The binder covers two neighbouring patches on a bacterial thioredoxin-dependent peroxiredoxin: a proline-bearing loop that runs into a helix, and a pair of strands that display aromatic, methionine and lysine side chains. The binder itself is a helical miniprotein of 94 residues.

Target sequence: MDKVQPITCVATSDLTVNIPDTQGRNIVLYFYPKDATPGCTTEGQDFRDNHQAFVDANSVIYGVSKDDLAKHEKFKAKQEFPFELIADTEGELCEAFGVWQLKKFMGKEYMGIVRSTFVIDANGNVLKSWDKVKVKGHVDEVLAFVKTL

Starting binder: ESKLDRRIARRLEKILEDAKNAKTEKEIEKVVNEAGEFFFKYEDDISDKILDKFFGLIGNEEDAKDFIDFAEDHMDFEAVKALRKLYRRWKRRQ

Predicted complex (target, then binder):
Amino acid sequence: MDKVQPITCVATSDLTVNIPDTQGRNIVLYFYPKDATPGCTTEGQDFRDNHQAFVDANSVIYGVSKDDLAKHEKFKAKQEFPFELIADTEGELCEAFGVWQLKKFMGKEYMGIVRSTFVIDANGNVLKSWDKVKVKGHVDEVLAFVKTL
Amino acid sequence: ESKLDRRIARRLEKILEDAKNAKTEKEIEKVVNEAGEFFFKYEDDISDKILDKFFGLIGNEEDAKDFIDFAEDHMDFEAVKALRKLYRRWKRRQ
């Protein structure tokens, strides 16, 4: 996917999120499987701990999973995330970005969210993507990239 | 073999059978959540014999590692903490 069609999403803090951003910022859109799991918690904490650096690089961070808004609010509050979480309960955003993919569990195949990150400019261009993300070191890579913009 | 041990073993076997039969994302997530709660609840009560049965039914060490990696992204933090401890206990005996 090279360009994102405009979409409006429901997020934490009673906000509606526009992709691409209507204020001219770059969006760092990261997809994760499930709230309140160790991998997803660590990834969110890494983004949180670097949040000001992303702001300084004219970037806004949104996390995406299929968890509902109530669960997202708890996760955001407990971890003190300074960014919003998008509740993609019907999976439309996950499918649009191609992160709803075939995965394996105990030899059985199933569809699920593959940990991914996208950087999207204000015109909707996907400037960079990471597929099948391993959390360690990932946020530093994303930050390094957005600083080149 | 205590009544508690038999209850733990039976519940684990049911979870594994449900995982084998699960077909949809929602069914898989439900089984995963039940497994996580099981490991968290019974962490201190699960014997080495039961651990050998569980990880033996998963298959080889690679499949067991894949299960731990899956749990990292699909079980809550406390359940995964318990599971990691149980996995390390099992692995030391291999």
């Amino acid at each position: 996917m090279d360009k994102v069609q405009p979409i409006t999403c429901v997020a934490t803090s009673d906000l509606t999120v526009n992709i691409p951003d209507t204020q001219g910022r770059n969006i760092v859109l990261y997809f994760y499987p499930k709230d309140a799991t160790p991998g997803c918690t660590t990834e969110g904490q890494d983004f949180r701990d670097n949040h000001q650096a992303f702001v300084d690089a004219n970037s806004v961070i949104y996390g995406v999973s299929k968890d509902d808004l109530a669960k997202h609010e708890k996760f955001k509050a407990k971890q003190e995330f300074p960014f919003e979480l998008i509740a993609d309960t019907e999976g439309e955003l996950c499918e649009a970005f191609g992160v709803w993919q075939l995965k394996k569990f105990m030899g059985k195949e199933y569809m699920g969210i593959v940990r991914s990150t996208f950087v999207i400019d204000a015109n909707g261009n996907v400037l960079k993507s990471w597929d099948k993300v391993k959390v360690k070191g990932h946020v530093d890579e994303v930050l390094a990239f957005v600083k080149t913009l | 073999e205590s009544k508690l041990d038999r209850r733990i073993a039976r519940r684990l076997e049911k979870i594994l059978e449900d995982a084998k039969n699960a077909k949809t994302e929602k069914e898989i997530e439900k089984v995963v959540n039940e497994a996580g709660e099981f490991f968290f609840k019974y962490e201190d009560d699960i014997s080495d014999k039961i651990l050998d049965k569980f990880f033996g039914l998963i298959g080889n060490e690679e499949d067991a590692k894949d299960f731990i990696d899956f749990a990292e992204d699909h079980m809550d933090f406390e359940a995964v903490k318990a599971l990691r401890k149980l996995y390390r206990r099992w692995k030391r005996r291999q």

All structures and binding effects here are computed, not measured. In the starting model, the binder's I28, V32, F67 and F70 gather around target F105, M106 and Y110, while its F77 and V80 rest against target P38. Salt bridges join binder E29 to target K34 and binder D73 to target R115. Every replacement is in the binder, and each variant is made from, and compared with, the best design so far, called the parent sequence.

Q: I'm deciding whether to order M75D/F77L. Does it bind better or worse than the parent sequence?

A: Worse; predicted binding drops. In the parent, loop residue M75 grazes target T37 and P38, and F77 in helix 5 lies against that proline. The variant cannot be placed reliably on the target. Adding a charge or removing an aromatic ring could each disturb this nonpolar contact.

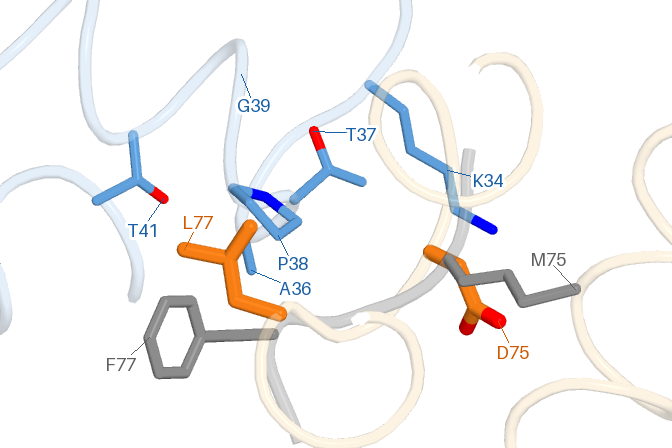
M75D/F77L overlaid on the parent's pose near target T37 and P38, with old side chains gray, new ones orange and target residues blue. These views use one predicted model apiece and draw its polar contacts as dashes; the discussion ignores those that don't recur across predictions.

Q: Briefly, what does L57Q/D63K do to binding?

A: It improves predicted binding, and this becomes the parent sequence. Position 57 in helix 3 turns polar and position 63 in helix 4 reverses its charge. Neither touches the target consistently before or after, so the contacts do not explain the gain.

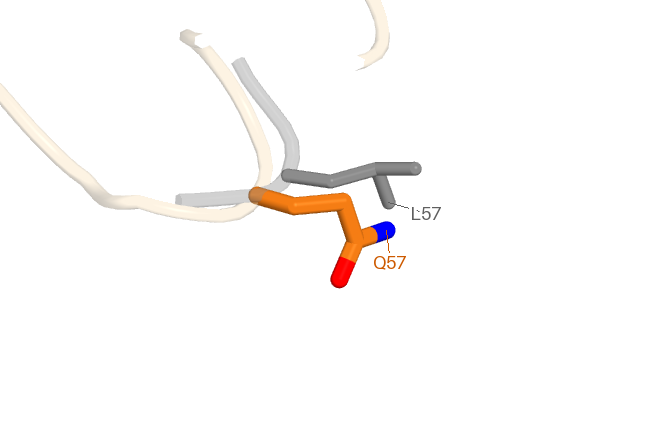
L57Q with the two binders overlaid and no target residue close enough to draw.

Q: Is binding lost with N21E/F77N?

A: Yes, modelled binding declines. Binder position 21 only brushes target K108 either way. N77 keeps contact with target P38 and hydrogen bonds to A36 and T41, but gives up the ring's packing against T37 and T41. Binder E25 also loses target K66 and W100. The new polar bonds may be a poor trade for a broad nonpolar surface.

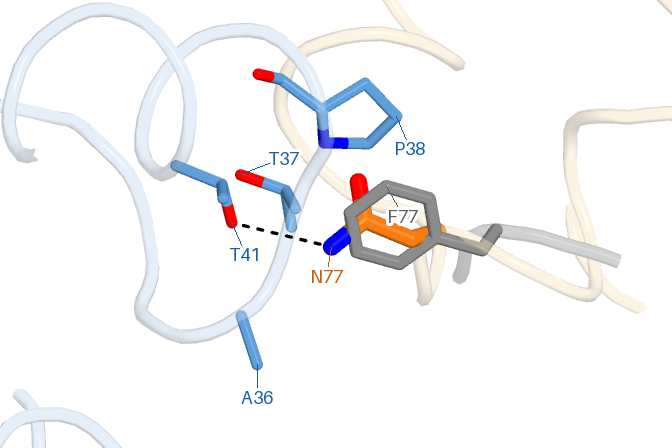
F77N beside target A36, T37, P38 and T41.

Q: Would E29R/E72M bind better or worse than the parent sequence?

A: Far worse; predicted binding drops sharply. In this parent, E29 in helix 2 lies near target K34, and E72 in helix 4 makes a backbone hydrogen bond with target G39. No dependable arrangement emerges for the variant. Arginine may repel the target lysine, though the paired replacements leave the cause open.

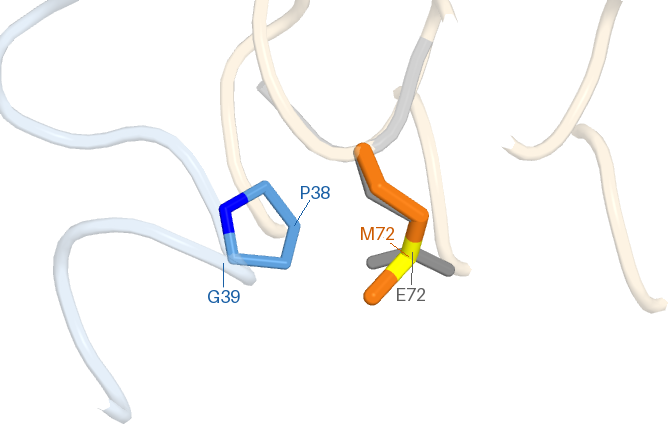
E72M beside target P38 and G39.

Q: In short, how does L16E/D69E affect binding?

A: It improves computed binding, and both replacements are carried forward. D69 in helix 4 scarcely reaches target K134, whereas glutamate, one carbon longer, forms a salt bridge with it. In helix 1, E16 rests against target M106, which leucine only grazed, and binder I15 joins it as F67 lets go. The added reach is a plausible cause, but either replacement may contribute.

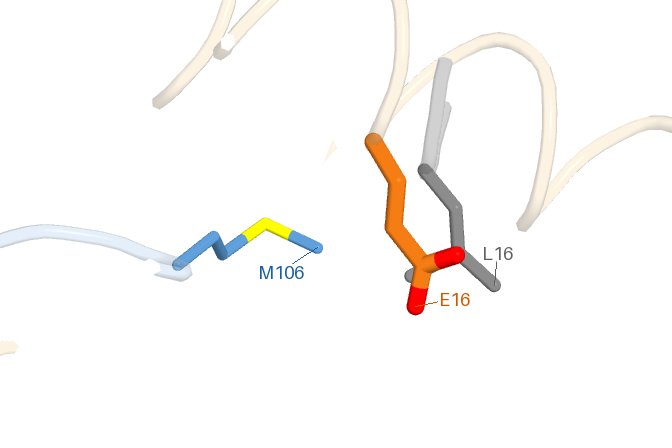
L16E beside target M106.

Q: Does D5E/M75Q cost any binding?

A: Yes, predicted binding declines steeply. Binder position 5 has no lasting target contact in either form. Q75 still skims target T37 and P38 but loses methionine's light touch on F105. Farther away, binder I15 and E16 leave target M106, and binder A22 loses its backbone hydrogen bond to target K108. Some new packing appears, suggesting that the binder settles differently.

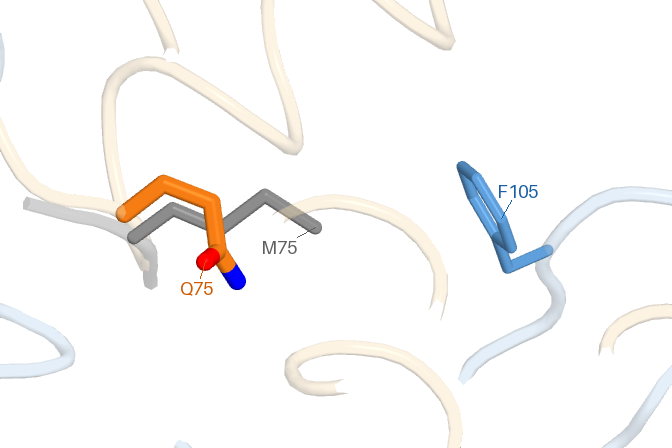
M75Q beside target F105.

Q: I'm considering E72M/M75Q. Is it better or worse than the parent sequence?

A: Far worse; modelled binding falls a long way. M72 keeps the backbone bond to target G39 and adds packing against P38. Q75 again loses touch with target F105, and binder I15 and E16 again come off target M106. The repeated pattern casts suspicion on the shared M75Q without isolating it.

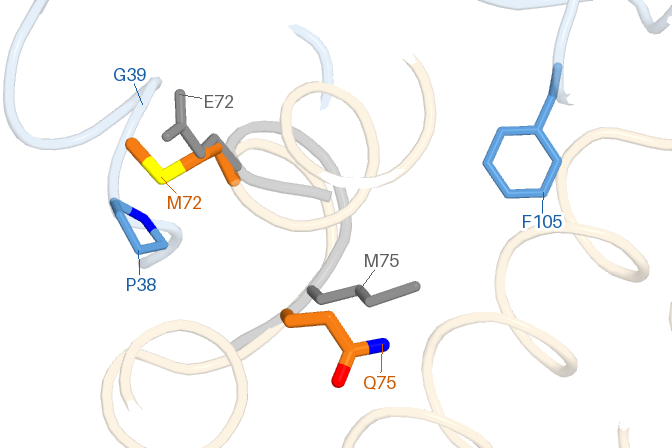
E72M/M75Q with target P38, G39 and F105.

Q: Briefly: F77Y and binding?

A: It impairs predicted binding. Binder F77 lies across target T37, P38 and T41, while tyrosine retains only P38. This replacement comes alone and adds just a hydroxyl, so the likely reading is that the site accommodates a plain ring better than a longer one with a polar tip.

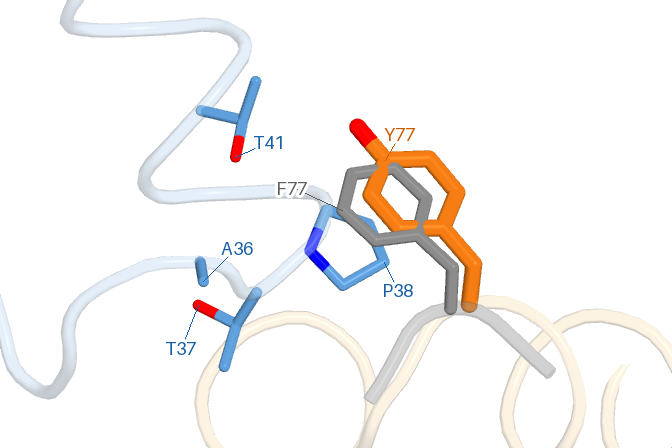
F77Y beside target A36, T37, P38 and T41.

Q: Is binding lost with F67M/M75Q?

A: Yes, predicted binding declines greatly. The parent's F67, in helix 4, presses against target F105, which binder M75 also brushes. The variant has no trustworthy bound structure. Trading a rigid ring for a flexible chain while making position 75 polar may weaken the nonpolar cluster around that target phenylalanine.

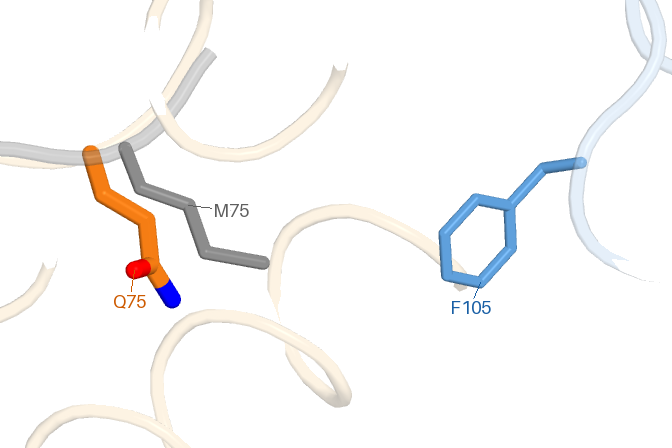
M75Q near target F105.

Q: If I order E16L/D73V, should I expect better or worse binding?

A: Far worse, by prediction, with no convincing placement on the target. Binder D73 in helix 4 normally packs against target P33, makes a backbone hydrogen bond to T37 and pairs with R115. Valine cannot form that salt bridge. Since E16L merely restores the starting leucine near target M106, D73V seems the likelier cause.

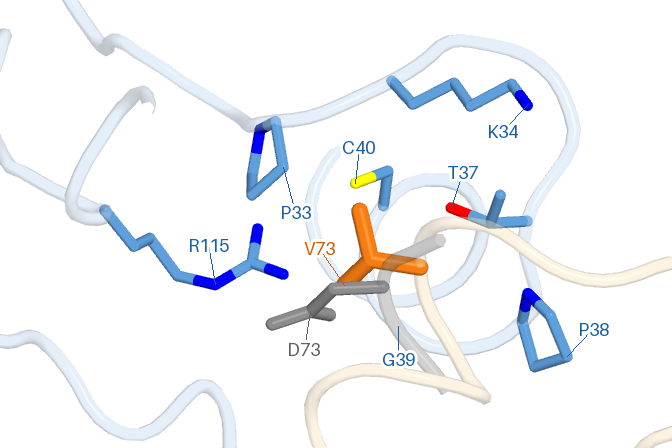
D73V overlaid on the parent's pose, with target residues including P33, T37 and R115.

Q: What is the short answer on L12V/I15E?

A: It severely impairs computed binding. Binder position 12 makes no regular target contact either way, but I15 in helix 1 leans on target M106 and glutamate does not. Neighbouring E16 loses that methionine too. A charge at position 15 probably suits this greasy contact poorly, although the smaller V12 could also alter the binder's own packing.

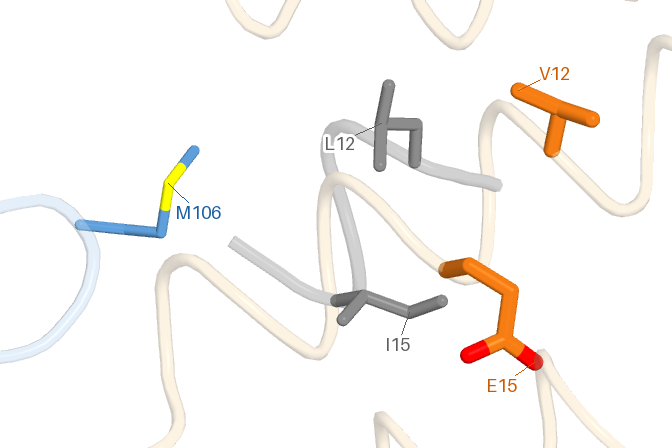
L12V/I15E beside target M106.

Q: Does binding suffer with T24N?

A: No, predicted binding is gained, and N24 enters the parent sequence. This loop position has no persistent target contact before or after. Nearby, binder A19, E25 and I28 gain packing against target F105, Y110 and K108 respectively, while binder E16 leaves target M106. The effect appears indirect, perhaps through how the loop positions helices 1 and 2.

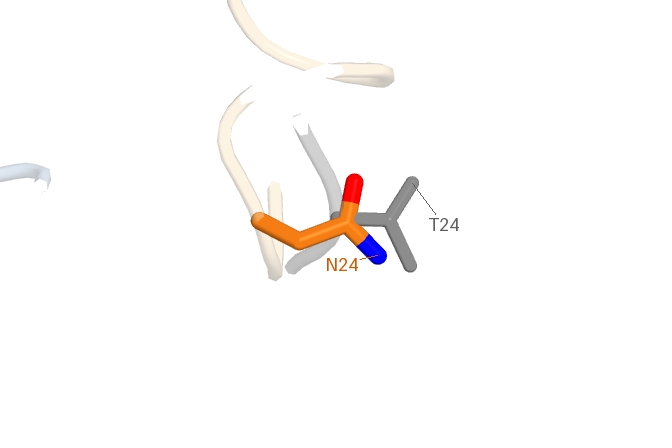
T24N, with no target residue near enough to be shown.

Q: On this new parent sequence, does F67M/M75Q bind better or worse?

A: Far worse; predicted binding drops heavily again. Binder F67 now contacts both target F105 and M106, with M75 lightly touching the former, and the variant cannot be docked with confidence. Whatever N24 contributes, it does not make up for this pair.

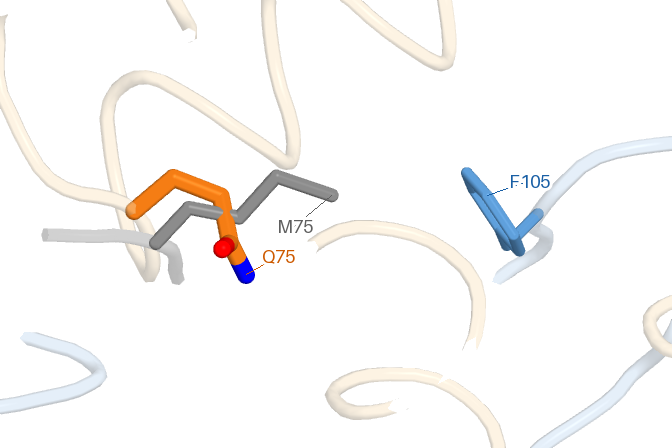
M75Q next to target F105.

Q: Briefly, what happens to binding with F70L/E72Y?

A: It is strongly impaired in the model. Binder F70 in helix 4 spans target F105 and Y110, whereas the smaller leucine reaches only F105. Y72 keeps the backbone bond to target G39 and adds packing there and on P38, yet binder I15 and F54 lose target M106. Either the missing ring at 70 or the added bulk at 72 could unseat the binder.

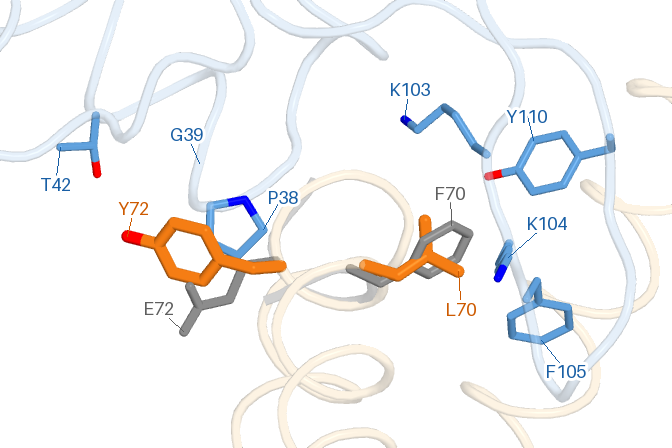
F70L/E72Y among target residues including P38, G39, F105 and Y110.

Q: Is binding lost with A22Q?

A: Yes, computed binding declines. Binder A22, in the loop after helix 1, makes a backbone hydrogen bond to target K108, which glutamine hardly touches. Binder K20 and I28 lose their hold on the same lysine. A small side chain probably lets this loop approach closely enough for its backbone to bond.

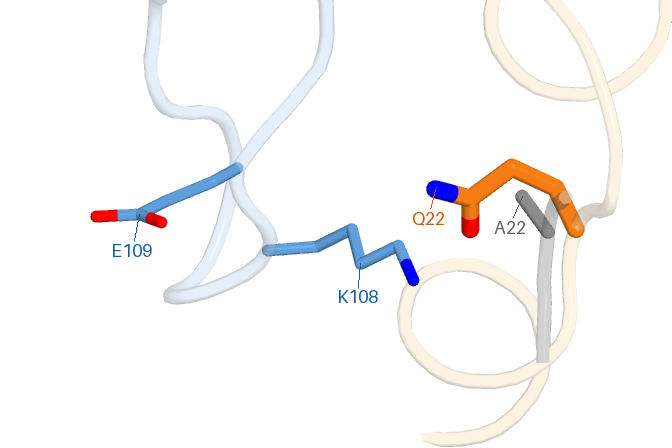
A22Q beside target K108 and E109.

Q: I'm weighing K49E/E72M. Is it better or worse than the parent sequence?

A: Neither; predicted binding is about the same, and the parent stays. Position 49 in helix 3 has no stable target contact. M72 preserves the backbone bond to target G39 and adds packing on P38, while binder F67 loses target M106. This tolerance suggests that E72M's earlier partners, E29R and M75Q, drove those losses.

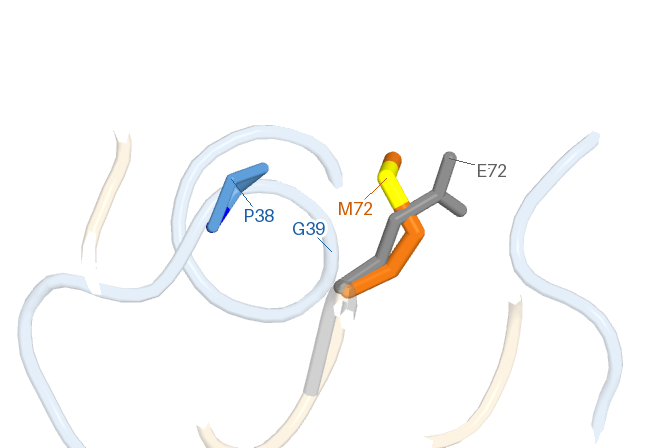
E72M near target P38 and G39.

Q: E29A/V80I and binding?

A: The pair greatly impairs predicted binding and leaves no reliable complex. Alanine cannot keep binder E29's salt bridge to target K34, and isoleucine adds bulk where V80 in helix 5 meets target P38. Lost charge pairing would fit the E29R result, but crowding at the proline is also possible.

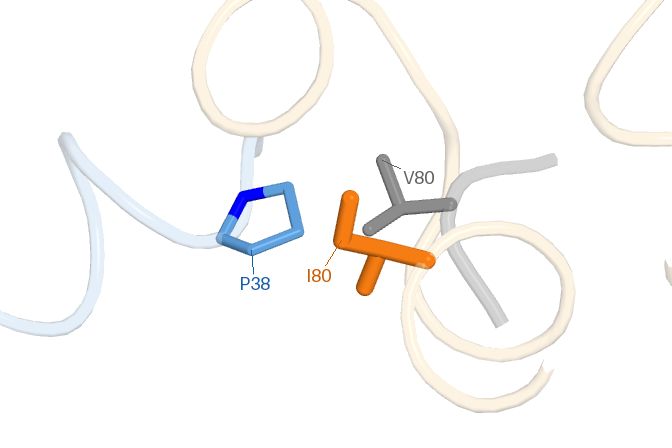
V80I beside target P38.

Q: Does A19L/F77Y give up any binding?

A: Yes, modelled binding declines. L19 in helix 1 keeps target F105 and M106 and adds packing and a backbone hydrogen bond with K108, though binder I15 and V31 lose their contacts. Y77 retains only target P38, where phenylalanine also covered A36, T37 and T41. That echoes F77Y alone, so leucine's own effect is uncertain.

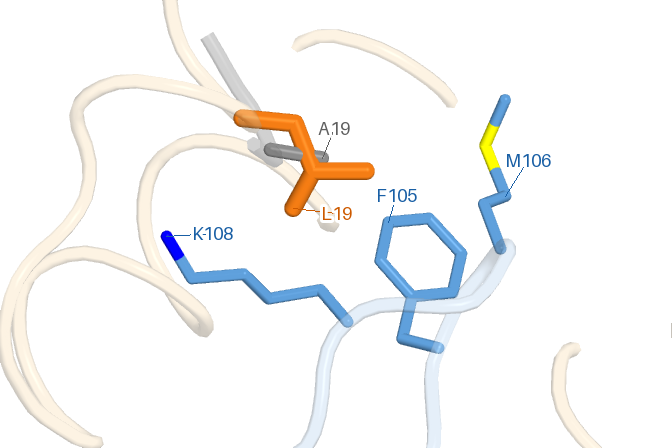
A19L beside target F105, M106 and K108.

The best design overall is the T24N variant, which carries L16E/T24N/L57Q/D63K/D69E relative to the start. It is predicted to bind far better than the starting binder, and its interface is modelled with confidence.

Final binder: ESKLDRRIARRLEKIEEDAKNAKNEKEIEKVVNEAGEFFFKYEDDISDKILDKFFGQIGNEEKAKDFIEFAEDHMDFEAVKALRKLYRRWKRRQ

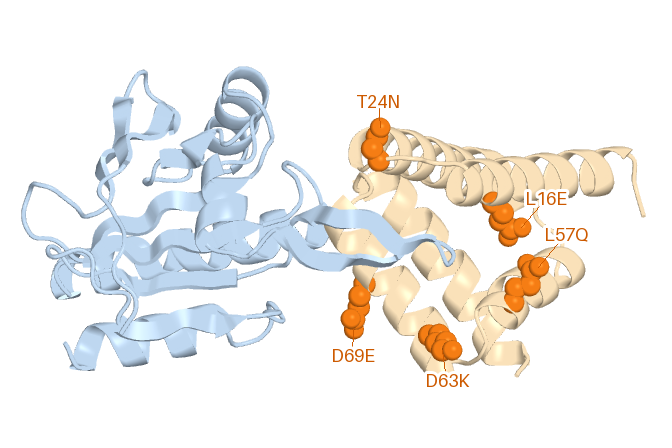
The whole final complex, with the target pale blue, the binder pale orange and side chains that differ from the start as orange spheres.

For this target, the predictions favor a nonpolar cradle around its F105, M106 and Y110, built from binder I15, A19, I28, V31, V32, F54, F67 and F70. Over target P38 they favor phenylalanine at binder position 77, with V80 alongside. Acidic side chains at binder positions 29, 69 and 73 meet target K34, K134 and R115 respectively, with glutamate giving the reach at 69. In the binder's first loop, a small alanine at 22 and asparagine at 24 are preferred. Position 72 bonds through its backbone and appears to tolerate methionine.

The predictions argue most directly against tyrosine at 77 and glutamine at 22. On the weaker evidence of paired replacements, they also discourage a charge at 15, a polar residue in place of M75, removal of the rings at 67 and 70, and loss of the acids at 29 and 73.